Side-chain substitutions in a minibinder against a transglycosylase SLT domain

The surface covered by the binder was a stretch of helices and loops, rich in tyrosines and charged side chains, on a transglycosylase SLT domain-containing protein from unclassified Verrucomicrobiota. The 68-residue minibinder met it mainly with a long loop and the helix that followed. All structures and binding outcomes here were predictions, unsupported by affinity measurements.

Target sequence: MLALAAGFAYLAVRSGDSVYTFYEWMSPARFHQYDRLIRAVAAEHHLDPMLVKAVVWRESRFDPGKHGSHGERGLMQVSEKAANEWAHESKIDSFQVERLFDPKTNLEAGTWYLHRAFERWEAQSDPTPFALAEYNAGASRVERWSGGSGGSSIPVKQFLQNIDFPGTRKYVDSIIQRYQFYQQRGQM

Starting binder: SEEEMREMARELLSELDDLDAILRAAIKQASAAMPDDADGGAERPATPLDDILMDVSDAKDILKDFLR

Backbone model:
């Protein structure tokens, strides 16, 4: 009993979100129902599915019906503006934003945006924190926080310190910590 | 007893519903105070209150599952 409780407390602390880690452990079917779809969409965009899952975890807790305060919708909390960019580039005629509540449609749009952000920051030695910050706060703000690096790589710690939106900084940190947790346990 | 625990869970869920509403209103005000920026992010920038709201939502979901 005590050894099991200590083992769980250790894993929960390592996860960076003890309440969620406990809930996920107790309700595995709920928090794994999109794993196959996430793997398929992430592979299509050449992204690590564990990273995409960590974004979904942070954005919606896997609730495909989630409504954001500014019209963000679904698993990856995609805005209407971002979805229309995706639809235009994907040559989708007559896109209706209500389709963002469909898990596949939402993951396609959100993962497309994330992939584009990764491409923008591919010159950085570790593009992940930059791409996540762009997903949350937009390219212009991330360019400012990168210090107009002039093509030089900037240390991740310095970039994170430059983020003057504390919510965005925590958004990036929590997703990276969740992503590392998925990697360390060897499953999504 | 189990019935006592269920009643405590219902009371806590009611308090978390109230806190949820307060947090959502505060987030709306904090987001409206941010500079309008046409940079095209996929969503609005997170506020510090968003993580608190997520924790409240997780706790509510746990209590709802217990009460089912």

Each candidate was made from, and compared with, the best design so far, called the incumbent. Substituted residues always belonged to the binder.

The first candidate combined Arg44 to Thr with Asp50 to Gln. Loop residue Arg44 had lain against target His70 and hydrogen-bonded to Ser69, Glu72 and Asn136, the latter two through its backbone; helical Asp50 had grazed target Arg58. Predicted affinity decreased sharply. No reliable binding arrangement emerged, and the effects of the two substitutions could not be separated.

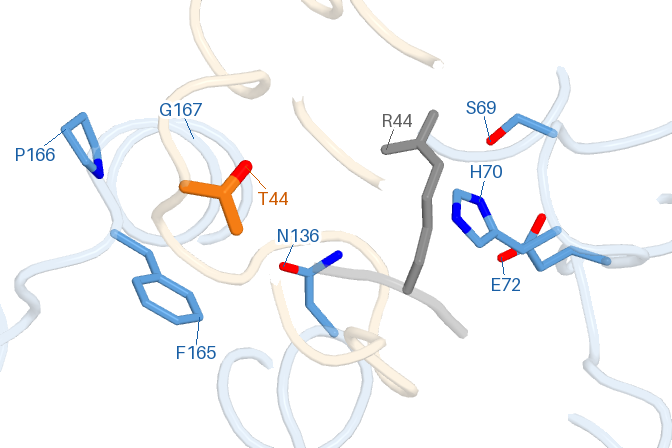
Arg44 to Thr, laid onto the earlier pose near target Ser69, His70 and Glu72, with the old side chain gray, the new one orange and target residues blue. Here and below, any dashes link polar atoms that lie close in one sampled model; the text follows the consensus of the predictions, so the two can differ.

Glu43 to Lys altered a loop residue that had hydrogen-bonded to target Asn136 and Tyr171 and sat close to the like-charged Glu59. Predicted affinity increased, making this the incumbent. Lysine gave up those hydrogen bonds but kept the packing against target Glu72, Tyr135 and Asn136 and formed a salt bridge with Glu59. Turning repulsion into attraction probably explained the gain.

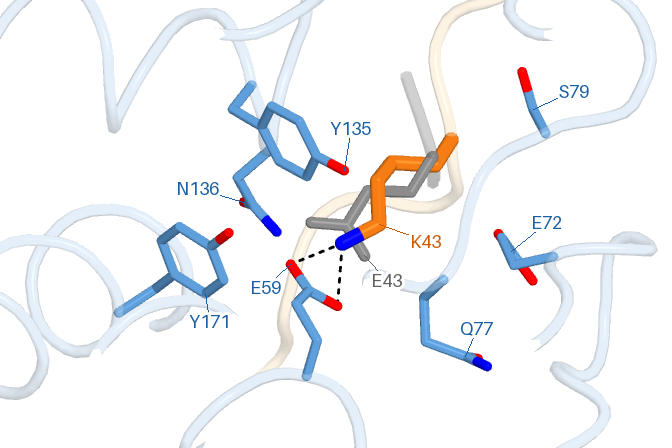
Glu43 to Lys, with target Glu59, Glu72, Tyr135 and Asn136.

Ala46 to Thr came with Asp65 to Tyr. In the loop, Ala46 had rested on target Gly167 and Tyr171, its backbone bonded to Asn136; helical Asp65 had hydrogen-bonded to target Tyr23. The pair decreased predicted affinity. Threonine added a bond to Asn136 but left Tyr171, tyrosine moved onto target Met26, and the binder shifted. Either substitution might have disturbed the fit.

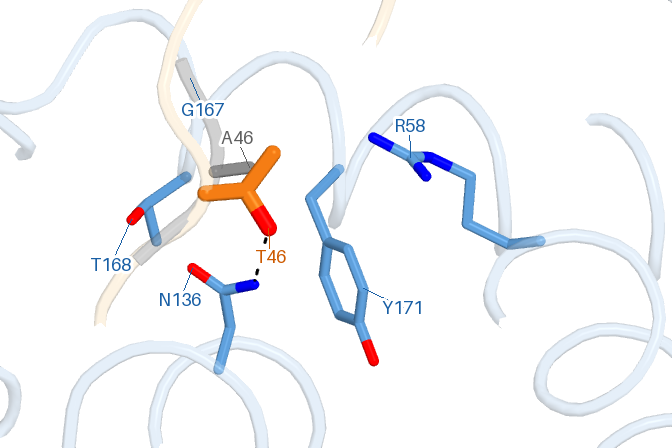
Ala46 to Thr, with target Asn136, Gly167 and Tyr171.

Ala46 to Gln changed the same small residue beside target Gly167 and Tyr171, this time alone. Again predicted affinity decreased. Glutamine hydrogen-bonded to target Arg58, but lost Gly167, and the salt bridge from binder Asp37 to target Arg141 disappeared. A larger side chain here seemed to unseat the loop.

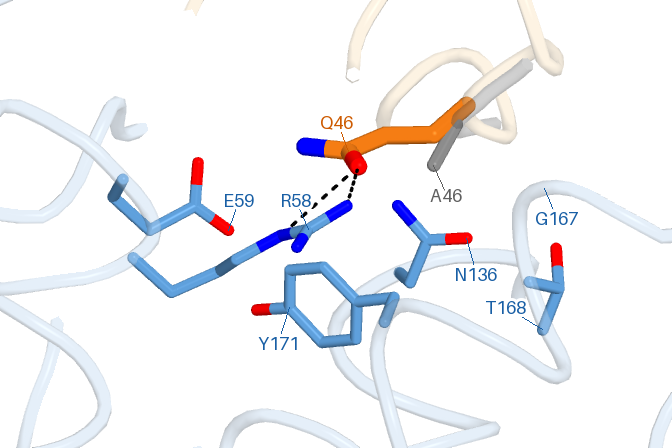
Ala46 to Gln, with target Arg58, Asn136 and Tyr171.

Pro48 to Arg replaced a proline early in the second helix that had lain against target Pro166 and Gly167. A decrease in predicted affinity followed. Arginine touched the same residues, but the binder moved and its Asp51 lost a salt bridge to target Lys170. Proline's rigidity may have helped position the helix.

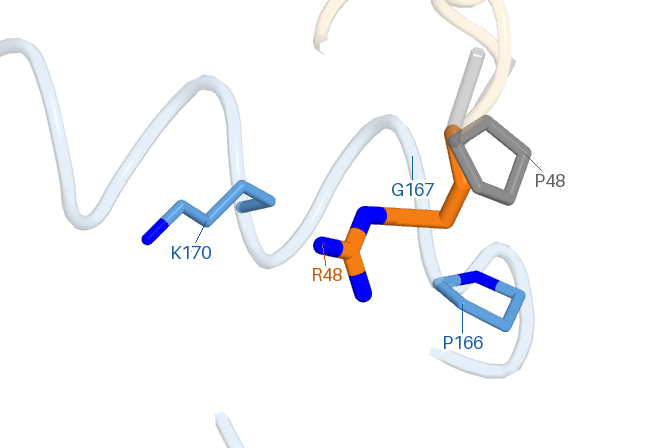
Pro48 to Arg, with target Pro166, Gly167 and Lys170.

Asp39 to Ser shortened a loop residue that had hydrogen-bonded to target Ser140 and to the backbone at Ala139 and Ser140. Predicted affinity decreased. Serine held only Ser140, suggesting that a carboxylate was better able to bridge the neighbouring backbone amides.

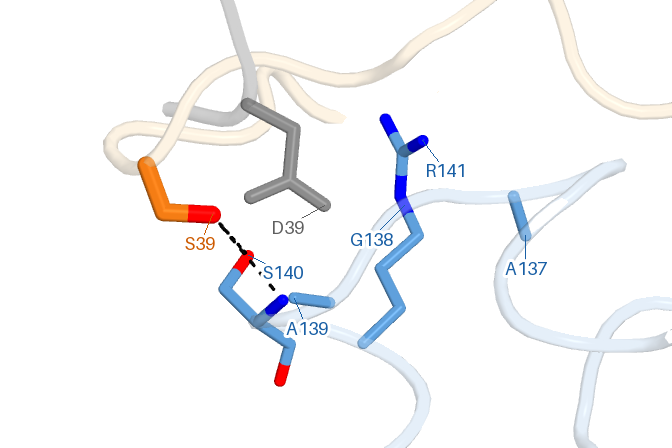
Asp39 to Ser, with target Ala139, Ser140 and Arg141.

The next candidate joined Ala42 to Tyr, at a loop position without stable target contact, to Met54 to Trp, where the helix had leaned on target Arg58 and Arg61. Together they increased predicted affinity and were carried forward. Tyrosine packed against target Lys81, Ala82, Glu85 and Tyr113 and hydrogen-bonded to Glu85. Tryptophan spread over target Arg58 through Arg61 and Lys66, bonding to the Arg58 backbone. Both rings plausibly buried more surface while supplying a polar anchor, though their shares were unresolved.

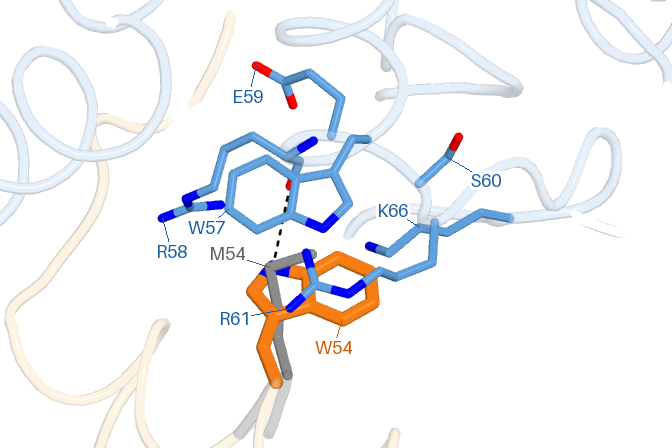
Met54 to Trp, with target Arg58, Glu59, Ser60, Arg61 and Lys66.

Gly41 to Tyr was paired with Trp54 to Glu. The loop glycine had only brushed target Ser79 and Lys81, whereas tryptophan had covered the patch around Arg58. Predicted affinity decreased. Tyrosine reached target Tyr113 and Gly138, while glutamate kept Arg61 and formed a salt bridge with Lys66. Lost aromatic packing, lost loop flexibility, or both could have been responsible.

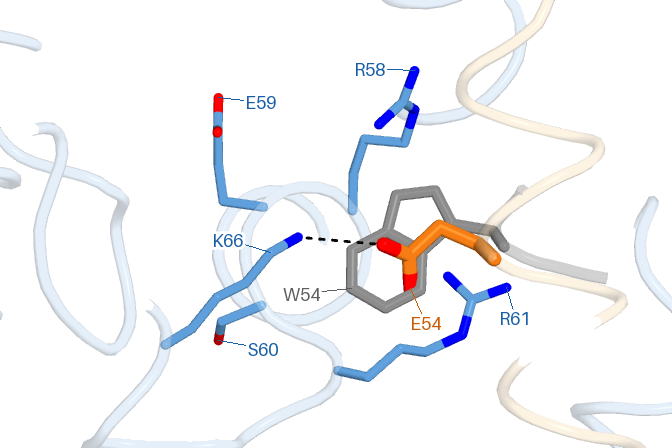
Trp54 to Glu, with target Arg58, Arg61 and Lys66.

Ala25 to Glu fell in the first helix, at a position with no lasting target contact. Predicted affinity was essentially unchanged, and the incumbent stood. Glutamate found no partner either, consistent with a site outside the interface.

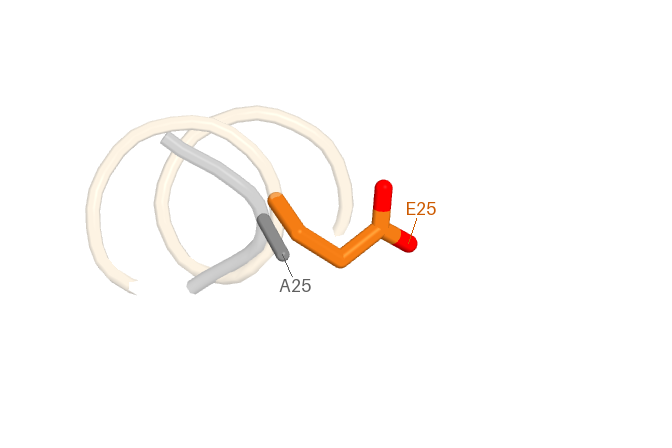
Ala25 to Glu, with no target residue near enough to be drawn.

Pro48 to Leu revisited the proline resting on target Gly167. This decreased predicted affinity. Leucine touched target Pro166 and Lys170 as well, but binder Trp54 lost its packing against target Arg58. As with arginine, proline's shape appeared to matter more than extra reach.

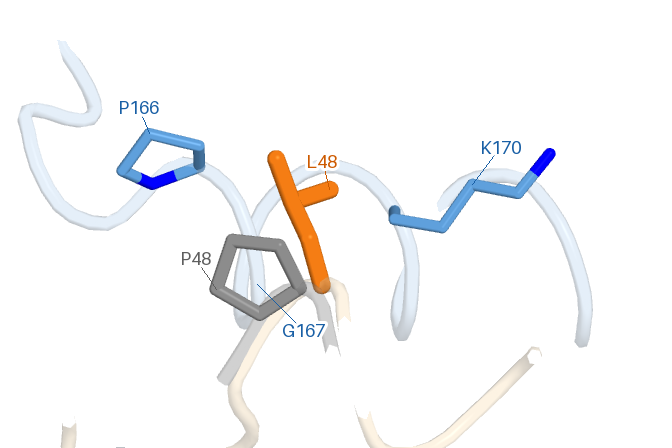
Pro48 to Leu, with target Pro166, Gly167 and Lys170.

Arg44 to Glu and Ala46 to Asp made the loop more acidic where arginine had engaged target Ser69, His70 and Glu72 and alanine had met Asn136, Gly167 and Tyr171. The decrease in predicted affinity was large. Aspartate gained a salt bridge with target Arg58, but glutamate retained only His70. Repulsion from target Glu72 or crowding at binder position 46 may have outweighed the new bridge.

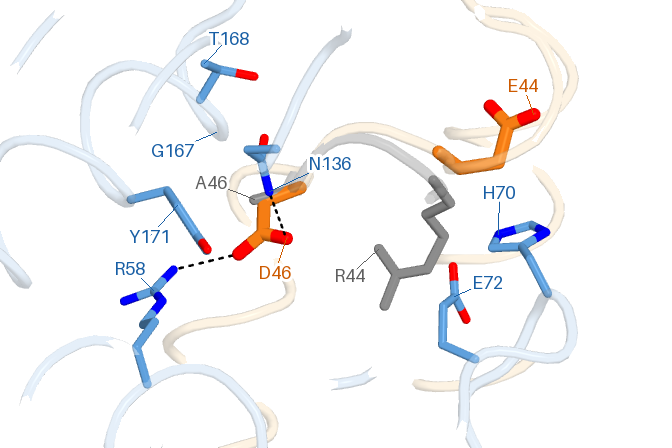
Arg44 to Glu and Ala46 to Asp, with target Arg58, His70, Glu72 and Asn136.

Ala59 to Ile enlarged a second-helix residue that had made no persistent target contact. Predicted affinity increased, and the candidate became the incumbent. Isoleucine only grazed target Val19, a hydrophobic contact too slight to explain the gain convincingly.

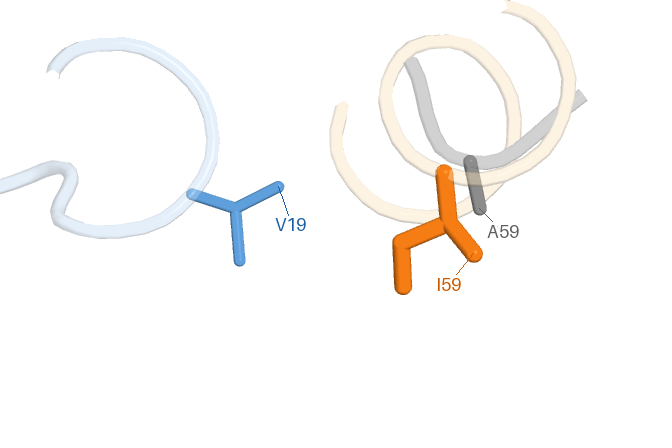
Ala59 to Ile, with target Val19.

Asp50 to Asn removed the charge from a residue at the fringe of target Arg58. Predicted affinity decreased steeply. Asparagine made the same faint contact, but binder Arg44 lost its bonds to target Ser69 and Glu72. The local contact did not explain this; the charge may have steadied the binder's loop and helix, as the earlier glutamine variant would also allow.

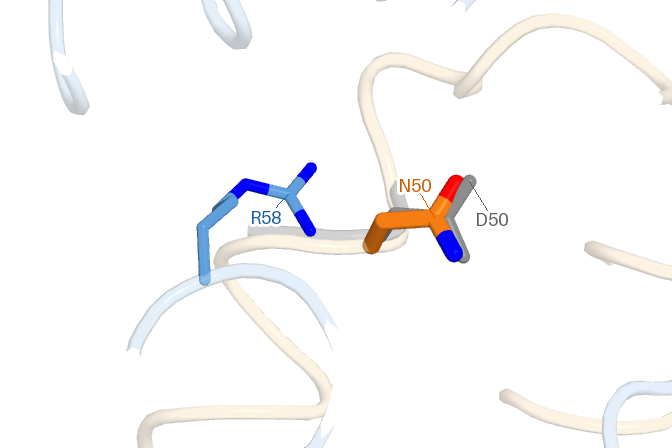
Asp50 to Asn, with target Arg58.

Tyr42 to Ala accompanied Pro45 to Leu. Tyrosine had occupied the patch around target Glu85 and Tyr113, and the loop proline had sat against target Ala137 and Phe165. Predicted affinity decreased greatly. The complex had no dependable pose, and the loss could not be assigned to either substitution.

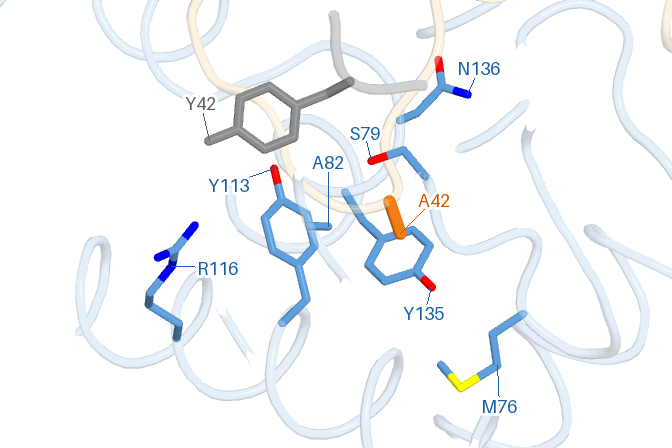
Tyr42 to Ala, laid onto the earlier pose near target Ala82, Tyr113 and Tyr135.

Pro45 to Phe, on its own, replaced that proline against target Ala137 and Phe165. It brought a large decrease in predicted affinity. Once more no credible pose was found, suggesting that the loop needed proline's compact, constrained ring more than hydrophobic bulk.

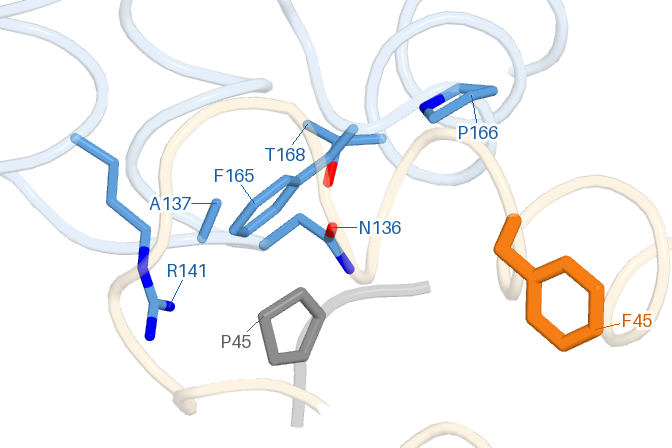
Pro45 to Phe, laid onto the earlier pose near target Ala137 and Phe165.

Asp58 to Phe changed a helical residue that had touched target Tyr20 and formed a salt bridge with Arg61, despite the nearby like charge of Asp17. Predicted affinity decreased substantially. The ring packed against target Val19, Tyr20, Tyr23 and Arg61, but this apparently could not make up for the salt bridge and for hydrogen bonds lost in the binder's loop.

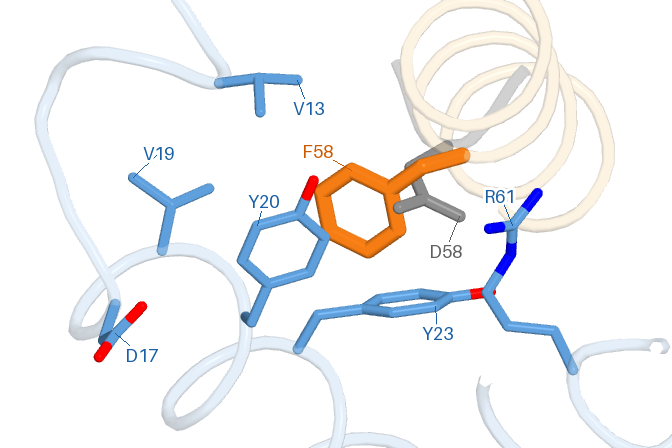
Asp58 to Phe, with target Val19, Tyr20, Tyr23 and Arg61.

Asp51 to Trp replaced a helical residue that had formed a salt bridge with target Arg58 and lain against Lys170. Here, too, predicted affinity decreased sharply. Tryptophan contacted target Trp57, Arg58, Lys170 and Ser174, yet this basic site evidently preferred a countercharge to broader packing.

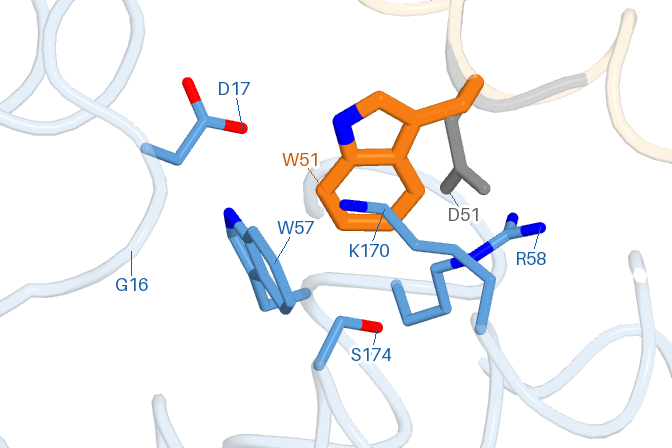
Asp51 to Trp, with target Trp57, Arg58, Lys170 and Ser174.

The best design overall carried Ala42 to Tyr, Glu43 to Lys, Met54 to Trp and Ala59 to Ile. Its interface was confidently modelled, and its predicted affinity was far above that of the starting binder.

Final binder: SEEEMREMARELLSELDDLDAILRAAIKQASAAMPDDADGGYKRPATPLDDILWDVSDIKDILKDFLR

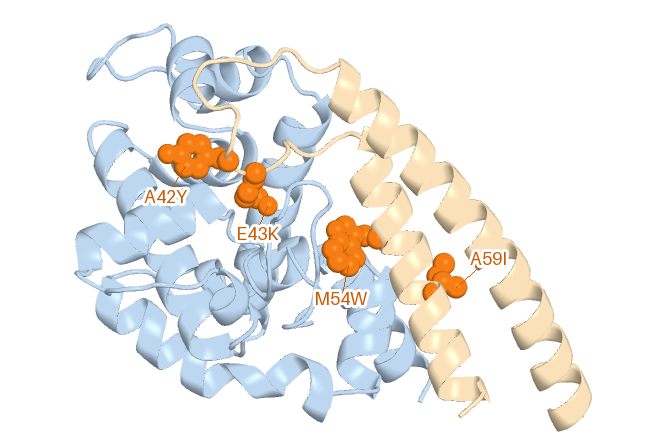
The whole final complex, with the target pale blue, the binder pale orange and side chains that differ from the start as orange spheres.

In the binder's loop, the predictions favored lysine at 43 opposite target Glu59, aspartate at 39 against the backbone around target Ser140, proline at 45 and small alanine at 46. Arginine at 44 also appeared useful, though it was never changed alone. In the helix, they favored proline at 48, aspartate at 50, aspartates at 51 and 58 facing target Arg58 and Arg61 respectively, and isoleucine at 59. Tyrosine at 42 and tryptophan at 54, favored as a pair, supplied aromatic packing with hydrogen bonds. The changes to avoid were an acid facing target Glu59, bulk at binder position 46, replacement of either proline, loss of the charge at 50, and aromatic rings in place of the salt-bridging aspartates.